Mutating a minibinder against the TraF peptidase

The site considered here, on the conjugative transfer signal peptidase TraF from Photobacterium damselae, posed a mixed chemical problem. It combined hydrophobic side chains, which shed water when covered, with backbone groups and polar residues, which need hydrogen-bond partners once buried. A binder had to accommodate both while holding its own shape.

Target sequence: MKKKLMIGLPIALFFLMIEFHQGYRINLSISYPPGIYKITSQGQYNKGDLVLFCPPNIPSVHEAMSRGYLGFSFECESGIMPTVKKIFGLSGDKISLDTFVYINNQLVPYTTILSQDSKQRSLPKLNDFTVPRHSVFLLSDHLPTVSFDSRYYGAVSLERVISHIEPIYTW

Starting binder sequence: SDEELFEIIYKIFDPYFMALVVFENVENYEPDAKNPEIKKAFEKSKKILEELQKIFKEILYKEFKSLL

Co-folded model of the target and the binder:
């Protein structure tokens, strides 16, 4: 076996781990444009920010995993794969969930709330609520129809938000 | 066997590779998959994911064999 090949393969694998530590992610979910994304910053979160986050560790999210909507990864607890969504609601915002999403009585366009999935299995139905302290309400404004988001699992604690994220190159 | 040992190693490392990836399977979720643009975009992402997993498994296997 050539020594250069044996050295090159471990170095290539170590380089991939370095890229992960630098915050690079491969987005293959179509709820936002597929491509290479990078974690940018933590800290102050505002409406319109694109974030990488861990979906809540609750029964409805585990059901979504068992149905195959969400993948498995070690980045989030219980193997829940992180997702990319945009902040539409902040602490204190009033969320109304009736056919569509309303935030502070303003319609969020194209946010149809489904009662059943593609195999006619029930989806969670949430009551209206006010976004709790230290929490955000997350949606997709790129392709809302394919997004599994806060319409179905509610507000997400900021402790579950990994970072702001931005596309570097999309295809 | 060596092949049985490798499959255990792969199962351990695959979730760390998948930590680089964000993926949602819209086929099991979107009730009206009749939109050809949505279907095409999803199939492209699924194909890319399958190719990346295959490449990662092949690289891992070569590294595994080199340590035997």
């Amino acid at each position: 076996m050539k020594k250069k090949l044996m050295i090159g393969l471990p170095i290539a694998l170590f380089f991939l781990m370095i890229e992960f530590h630098q915050g690079y992610r491969i987005n293959l979910s179509i709820s936002y444009p597929p491509g290479i994304y990078k974690i940018t910053s933590q800290g102050q979160y505002n409406k319109g920010d694109l974030v990488l986050f861990c979906p809540p560790n609750i029964p409805s999210v585990h059901e979504a995993m068992s149905r195959g909507y969400l993948g498995f990864s070690f980045e989030c607890e219980s193997g829940i794969m992180p997702t990319v969504k945009k902040i539409f609601g902040l602490s204190g915002d009033k969320i109304s969930l009736d056919t569509f999403v309303y935030i502070n009585n303003q319609l969020v366009p194209y946010t149809t709330i489904l009662s059943q999935d593609s195999k006619q299995r029930s989806l969670p139905k949430l009551n209206d609520f006010t976004v709790p302290r230290h929490s955000v309400f997350l949606l997709s404004d790129h392709l809302p129809t394919v997004s599994f988001d806060s319409r179905y699992y509610g507000a997400v604690s900021l402790e579950r938000v990994i970072s702001h994220i931005e596309p570097i190159y999309t295809w | 066997s060596d092949e049985e040992l490798f499959e255990i190693i792969y199962k351990i490392f695959d979730p760390y590779f998948m930590a680089l990836v964000v993926f949602e399977n819209v086929e099991n979720y979107e009730p009206d998959a009749k939109n050809p643009e949505i279907k095409k975009a999803f199939e492209k992402s699924k194909k890319i994911l399958e190719e990346l997993q295959k490449i990662f498994k092949e690289i891992l296997y070569k590294e595994f064999k080199s340590l035997l």

Every structure and every effect on binding described here was computed, not measured. The 68-residue binder had two helices joined by a long loop, which ran along the target and paired with its backbone. Each round mutated the best design so far, called the template. Mutations always refer to the binder, and residues of TraF are marked as the target's.

Round 1. E30I replaced a loop glutamate that only grazed target S118 and T145. The mutation was predicted to be strongly deleterious and was discarded. The model could no longer place the binder reliably, so no new contacts could be read. A bulky, beta-branched hydrophobic side chain may have suited neither the loop's shape nor these polar neighbors.

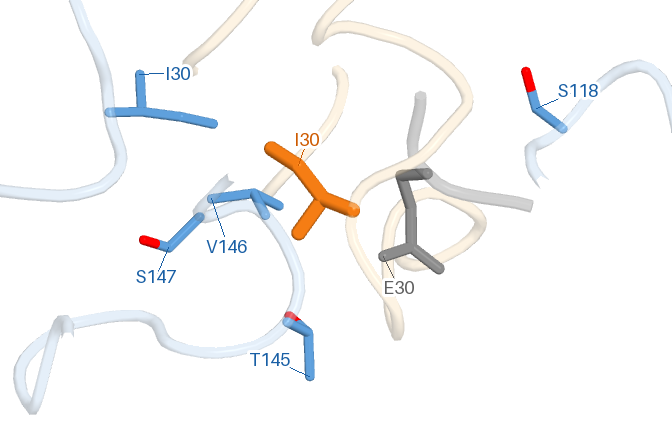
E30I, laid onto the template's pose near target S118, T145 and V146, with the old side chain gray, the new one orange and target residues blue. Each close-up shows one of several predicted models, with close polar atoms joined by dashes; the text follows the consensus of the predictions, so the two can differ.

Round 2. P15I changed a first-helix proline that rested against target F72 and F74. By the model, the variant was far less likely to bind, and the template stayed. No dependable complex emerged. Isoleucine would ordinarily suit aromatic neighbors, so the earlier contacts did not explain the result.

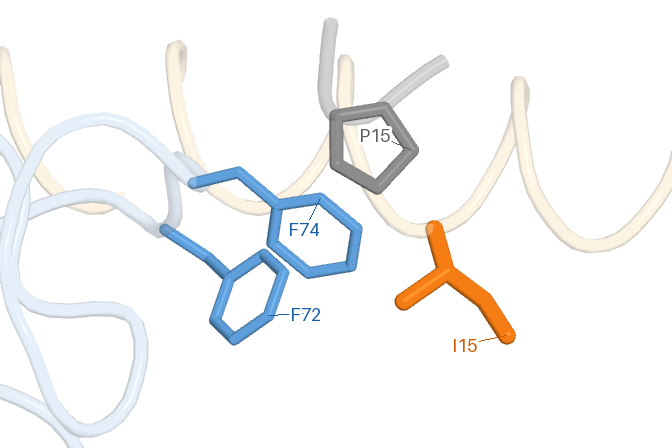
P15I, laid onto the template's pose beside target F72 and F74.

Round 3. A41V enlarged a second-helix alanine that lay against target I30. The predicted effect was neutral, and the alanine was kept. Valine touched the same isoleucine, while small gains and a loss appeared along the binder's loop. There seemed to be room for the extra methyl groups but little reward for them.

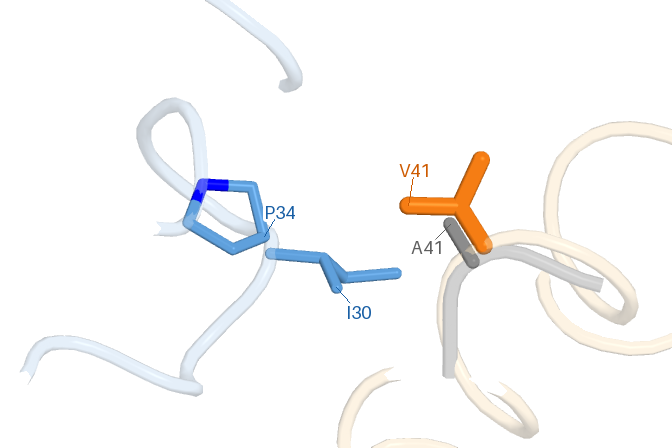
A41V with target I30 and P34.

Round 4. I12D put an acidic residue in the first helix, in place of an isoleucine with no lasting target contact. It was predicted to destabilize the complex severely and was dropped. The binder had no trustworthy placement. Interface contacts offered no explanation, but the isoleucine may have supported the binder's own fold, and aspartate is both costly to bury and a poor helix former.

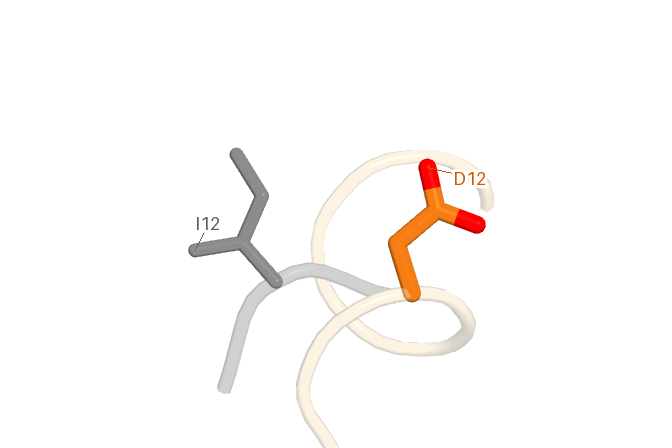
I12D, laid onto the template's pose, with no target residue near enough to draw.

Round 5. A19P altered an alanine near the end of the first helix, where it touched target F20. This was predicted to be deleterious, so the template was unchanged. Proline still met target F20 and added a backbone hydrogen bond to target R25, but binder Y29 lost contact with target L114. Proline lacks an amide hydrogen and restricts the backbone, so it may have strained the helix where it led into the loop.

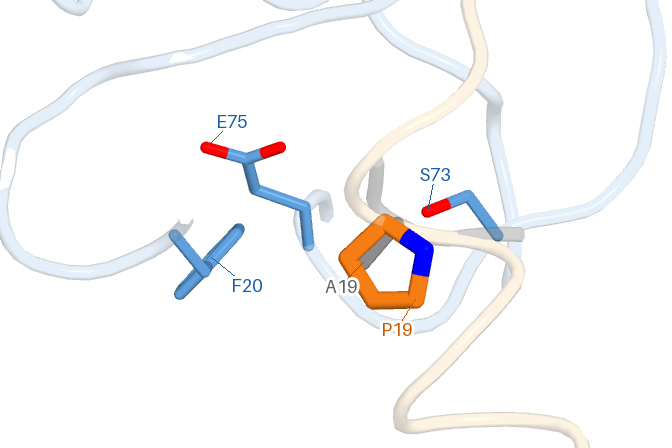
A19P with target F20, S73 and E75.

Round 6. Y29F removed the hydroxyl from a loop tyrosine enclosed by target Y69, L114, L123, V146, S147, F148 and Y152. The tyrosine had hydrogen-bonded to target Y152 and the backbone of target S147. The change was predicted to be beneficial and became the template. Phenylalanine gave up those bonds but kept the ring's packing and the backbone pairing with target S118. Binder N28 also gained packing and a hydrogen bond with target G68. In this largely hydrophobic pocket, the hydroxyl's bonds may not have repaid the cost of burying it.

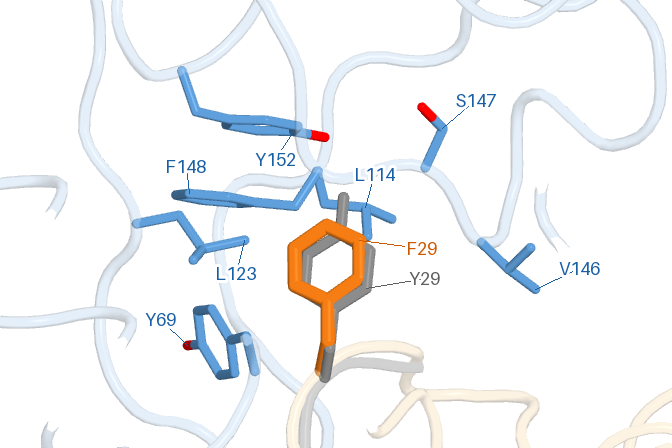
Y29F among target Y69, L114, L123, V146, F148 and Y152.

Round 7. P15E returned to the first-helix proline, which in this template leaned on target F74. The model rated the mutation neutral, and it was not adopted. Glutamate only brushed that ring, and binder P31 lost its contact with target S118. Neither proline nor its packing appeared essential, which suggested that the trouble in round 2 lay with isoleucine itself.

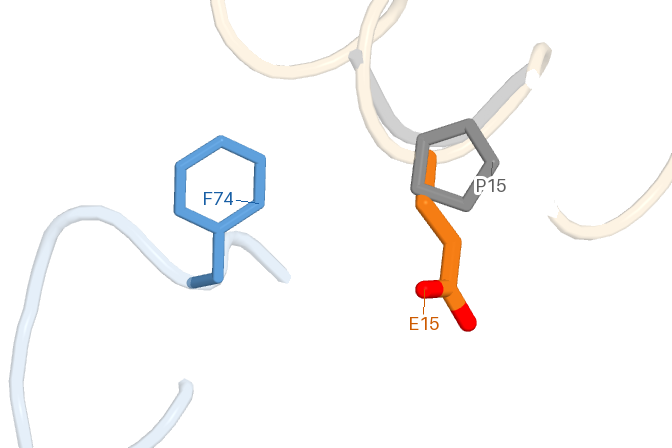
P15E beside target F74.

Round 8. V22T+I48L+L68F changed three sites. In the loop, V22 paired its backbone with target I26, L28 and S29. Second-helix I48 touched target L28 and W171, and terminal L68 skimmed target M1. The variant was about as likely to bind as the template, by the model, and was set aside. Threonine kept the pairing and added a hydrogen bond to target N27, leucine kept the isoleucine's partners, and phenylalanine found no steady contact. Binder E30 and I38 lost their packing on target V146, so gains and losses may have canceled.

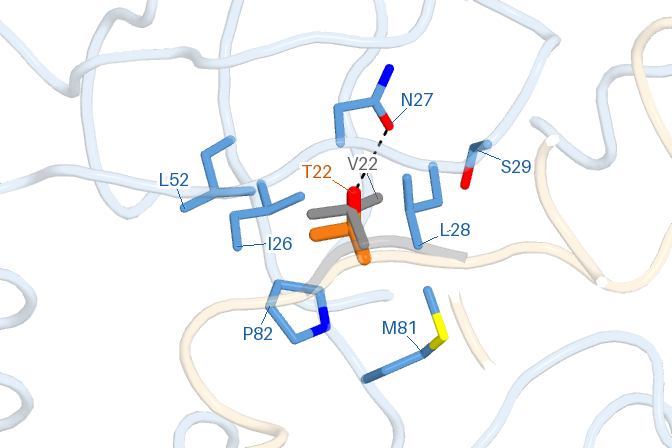
V22T with target I26, N27, L28 and S29.

Round 9. E30S shortened the loop glutamate, which by then lay against target V146. The mutation was predicted to stabilize the complex and was carried forward alongside Y29F. Serine kept that contact and hydrogen-bonded to the backbone of target T145. Binder D32 also gained a hydrogen bond to target T145, and the backbone of binder N28 gained one to target R121. A small side chain probably let the loop settle closer, which would also fit the result with isoleucine in round 1.

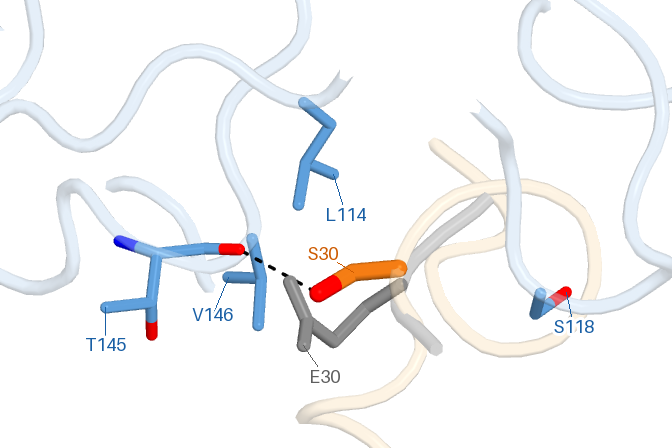
E30S with target S118, T145 and V146.

Round 10. Y16F took the hydroxyl off a first-helix tyrosine that touched target F74. No appreciable effect on binding was predicted, and the template stood. The new ring lay against target M17 instead, while binder L20 lost contact with target L16. This looked like an even exchange of hydrophobic partners.

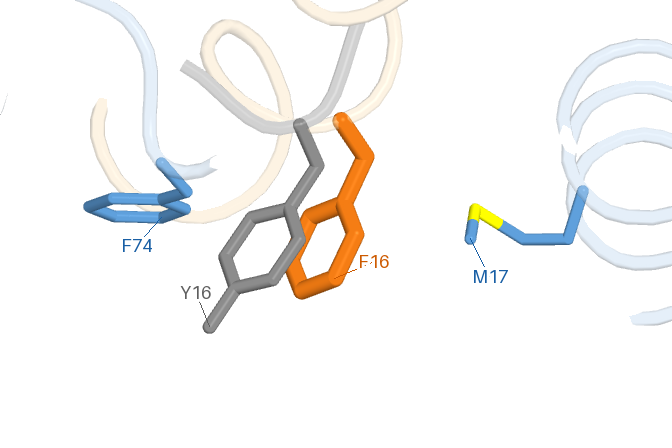
Y16F with target M17 and F74.

Round 11. M18L replaced a first-helix methionine in glancing contact with target F72, S73 and M81. It was predicted to be neutral and was not retained. Leucine only grazed target M81. Elsewhere, binder L52 gained contact with target I26 and binder L20 lost target L16. Neither side chain at position 18 seemed to contribute much.

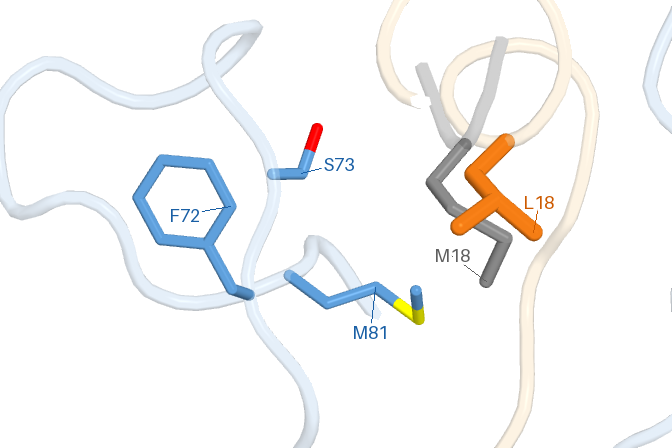
M18L near target F72, S73 and M81.

Round 12. Y16V traded the tyrosine resting on target F74 for a much smaller hydrophobic residue. By the model, binding was neither more nor less likely, so the tyrosine remained. Valine still reached target F74 and also met target L16. The position apparently did not need an aromatic ring to cover this patch.

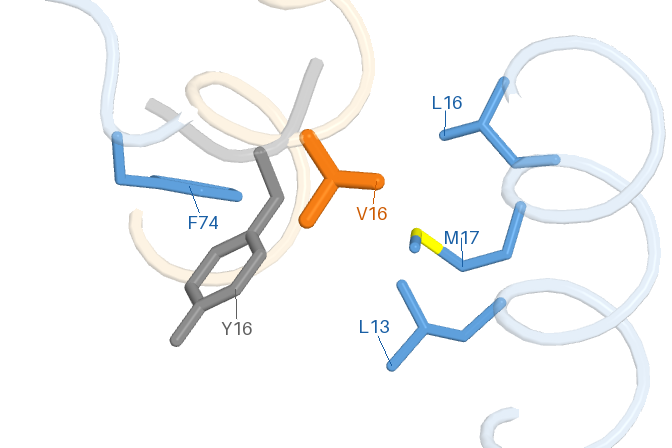
Y16V with target L13, L16, M17 and F74.

Round 13. D14K+Y16F+V22L combined two first-helix mutations with one in the loop. D14 had no persistent target contact, and Y16 touched target F74. V22, besides pairing its backbone, lay against target T83 and V84. The combination was predicted to be beneficial, and all three mutations entered the template. Lysine made no steady contact, while phenylalanine spread across target L13, M17 and F74. Leucine kept the backbone pairing and packed against target R25 and L52 instead, and neighboring binder V21 gained target I26 and L28. Broader hydrophobic coverage was a plausible cause. Y16F alone had been predicted neutral, however, and the other two were never isolated, so no single mutation could take the credit.

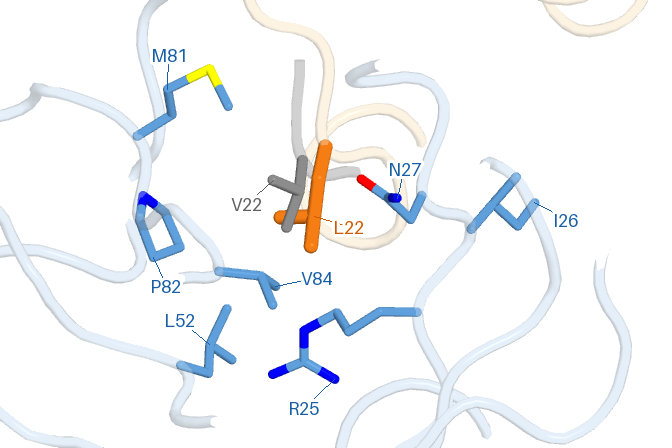
V22L with target R25, I26, N27, L52 and V84.

Round 14. S30A removed the loop hydroxyl from a serine that bonded to the backbone of target T145 and touched target V146. The prediction was neutral, and serine stayed. Alanine lost the hydrogen bond but kept the packing, while binder N28 gained a bond to target K119. Small size therefore seemed to matter more here than the hydroxyl.

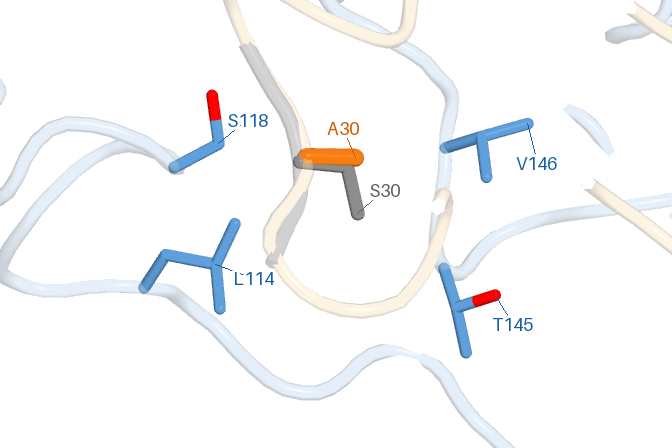
S30A with target S118, T145 and V146.

Round 15. L68V shortened the binder's last residue, which now lay against target M1. The computed stability of the complex was essentially unchanged, and the mutation was left out. Valine touched target L5 instead. A chain end is often mobile and may simply have settled on another hydrophobic neighbor.

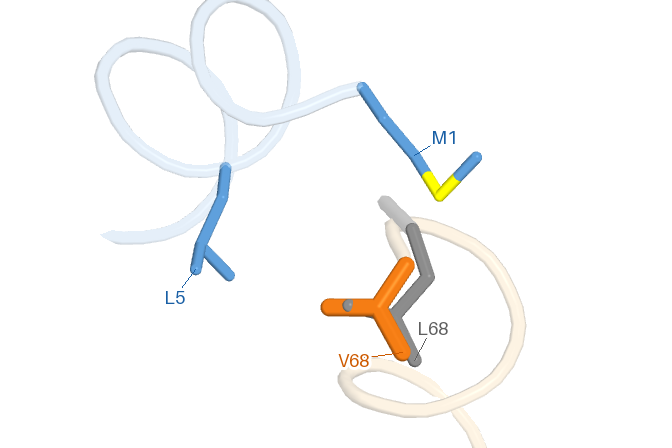
L68V with target M1 and L5.

Round 16. L20S+V26N+D32G altered the end of the first helix and two loop sites. L20 packed against target E19 and F20 and paired its backbone with target I26. V26 touched target I30 and V146, and D32 touched and hydrogen-bonded to target T145. Together they were predicted to destabilize the complex, and none was kept. Serine retained only the backbone pairing. Asparagine kept the valine's partners and added a bond to the backbone of target V146, while glycine lost target T145 and merely grazed target V146. Binder N28 also lost its bond to target R121. Reduced hydrophobic cover or a looser loop could have been responsible, but the effects could not be separated.

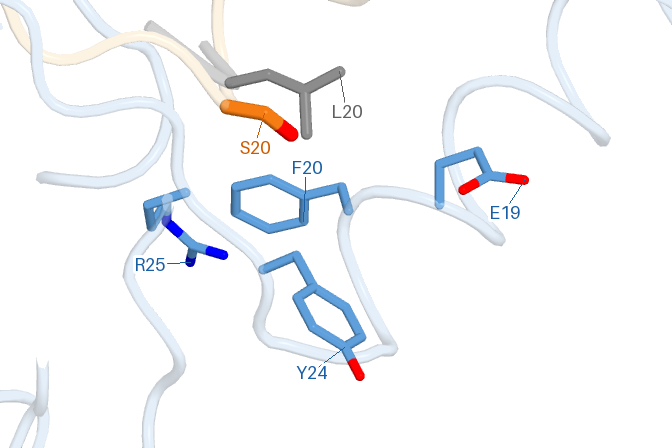
L20S with target E19, F20, Y24 and R25.

Round 17. F23L replaced a loop phenylalanine that lay on target L28 and made a backbone hydrogen bond to target S29. This was predicted to be neutral, and the template was retained. Leucine lost the bond but still covered target L28, suggesting that an aliphatic side chain could serve about as well as a ring.

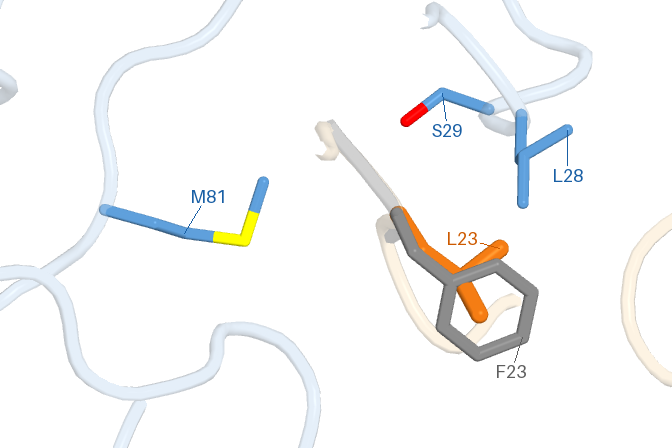
F23L with target L28, S29 and M81.

Round 18. F29H+S45F+I48F changed the loop ring enclosed by target Y69, F148, Y152 and their neighbors, along with two second-helix residues. S45 touched target L28 and hydrogen-bonded to its backbone, and I48 met target L28 and W171. The model made this variant much less likely to bind, and it was discarded. No credible binding arrangement was found. Histidine may have been too polar for the pocket, or the two new rings may have crowded target L28, but no mutation was tested alone.

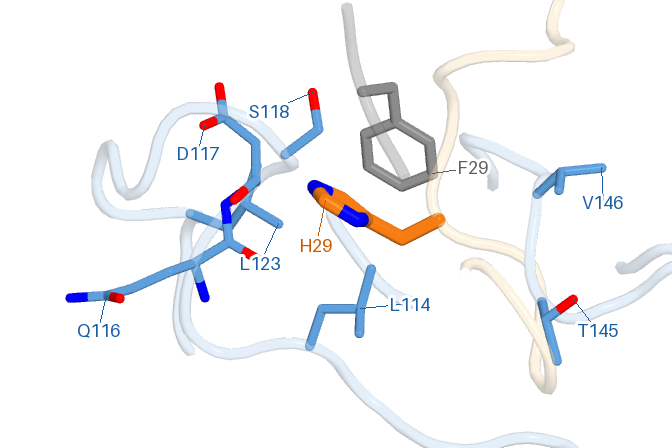
F29H, laid onto the template's pose near target L114, S118, L123 and V146.

The best design overall was the template from round 13, carrying D14K+Y16F+V22L+Y29F+E30S. It was far more likely to bind than the starting design, by the model, and its interface was predicted with confidence.

Final binder sequence: SDEELFEIIYKIFKPFFMALVLFENVENFSPDAKNPEIKKAFEKSKKILEELQKIFKEILYKEFKSLL

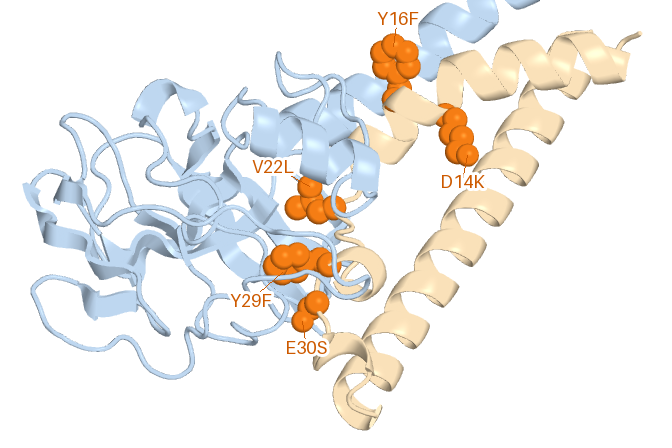
The whole final complex, with the target pale blue, the binder pale orange and side chains that differ from the start as orange spheres.

For this target, the predictions favored an interface centered on the binder's loop. Binder positions 20 and 22 paired their backbones with the stretch from target I26 to S29, while E24, never mutated, formed a salt bridge with target K85. The clearest preferences were phenylalanine over tyrosine at position 29, in the pocket around target Y69 and F148, and a small residue at position 30, either serine or alanine. The helices added hydrophobic cover, with binder F16 on target L13, M17 and F74, and binder I48 and L49 on target L28. Leucine at position 22 belonged to a favored combination, and positions 16, 23, 41 and 68 tolerated other hydrophobic side chains.

The predictions argued against isoleucine at binder positions 15 and 30, aspartate at 12 and proline at 19. They also disfavored, as groups, polar or glycine replacements at 20, 26 and 32, and histidine at 29 combined with large rings at 45 and 48.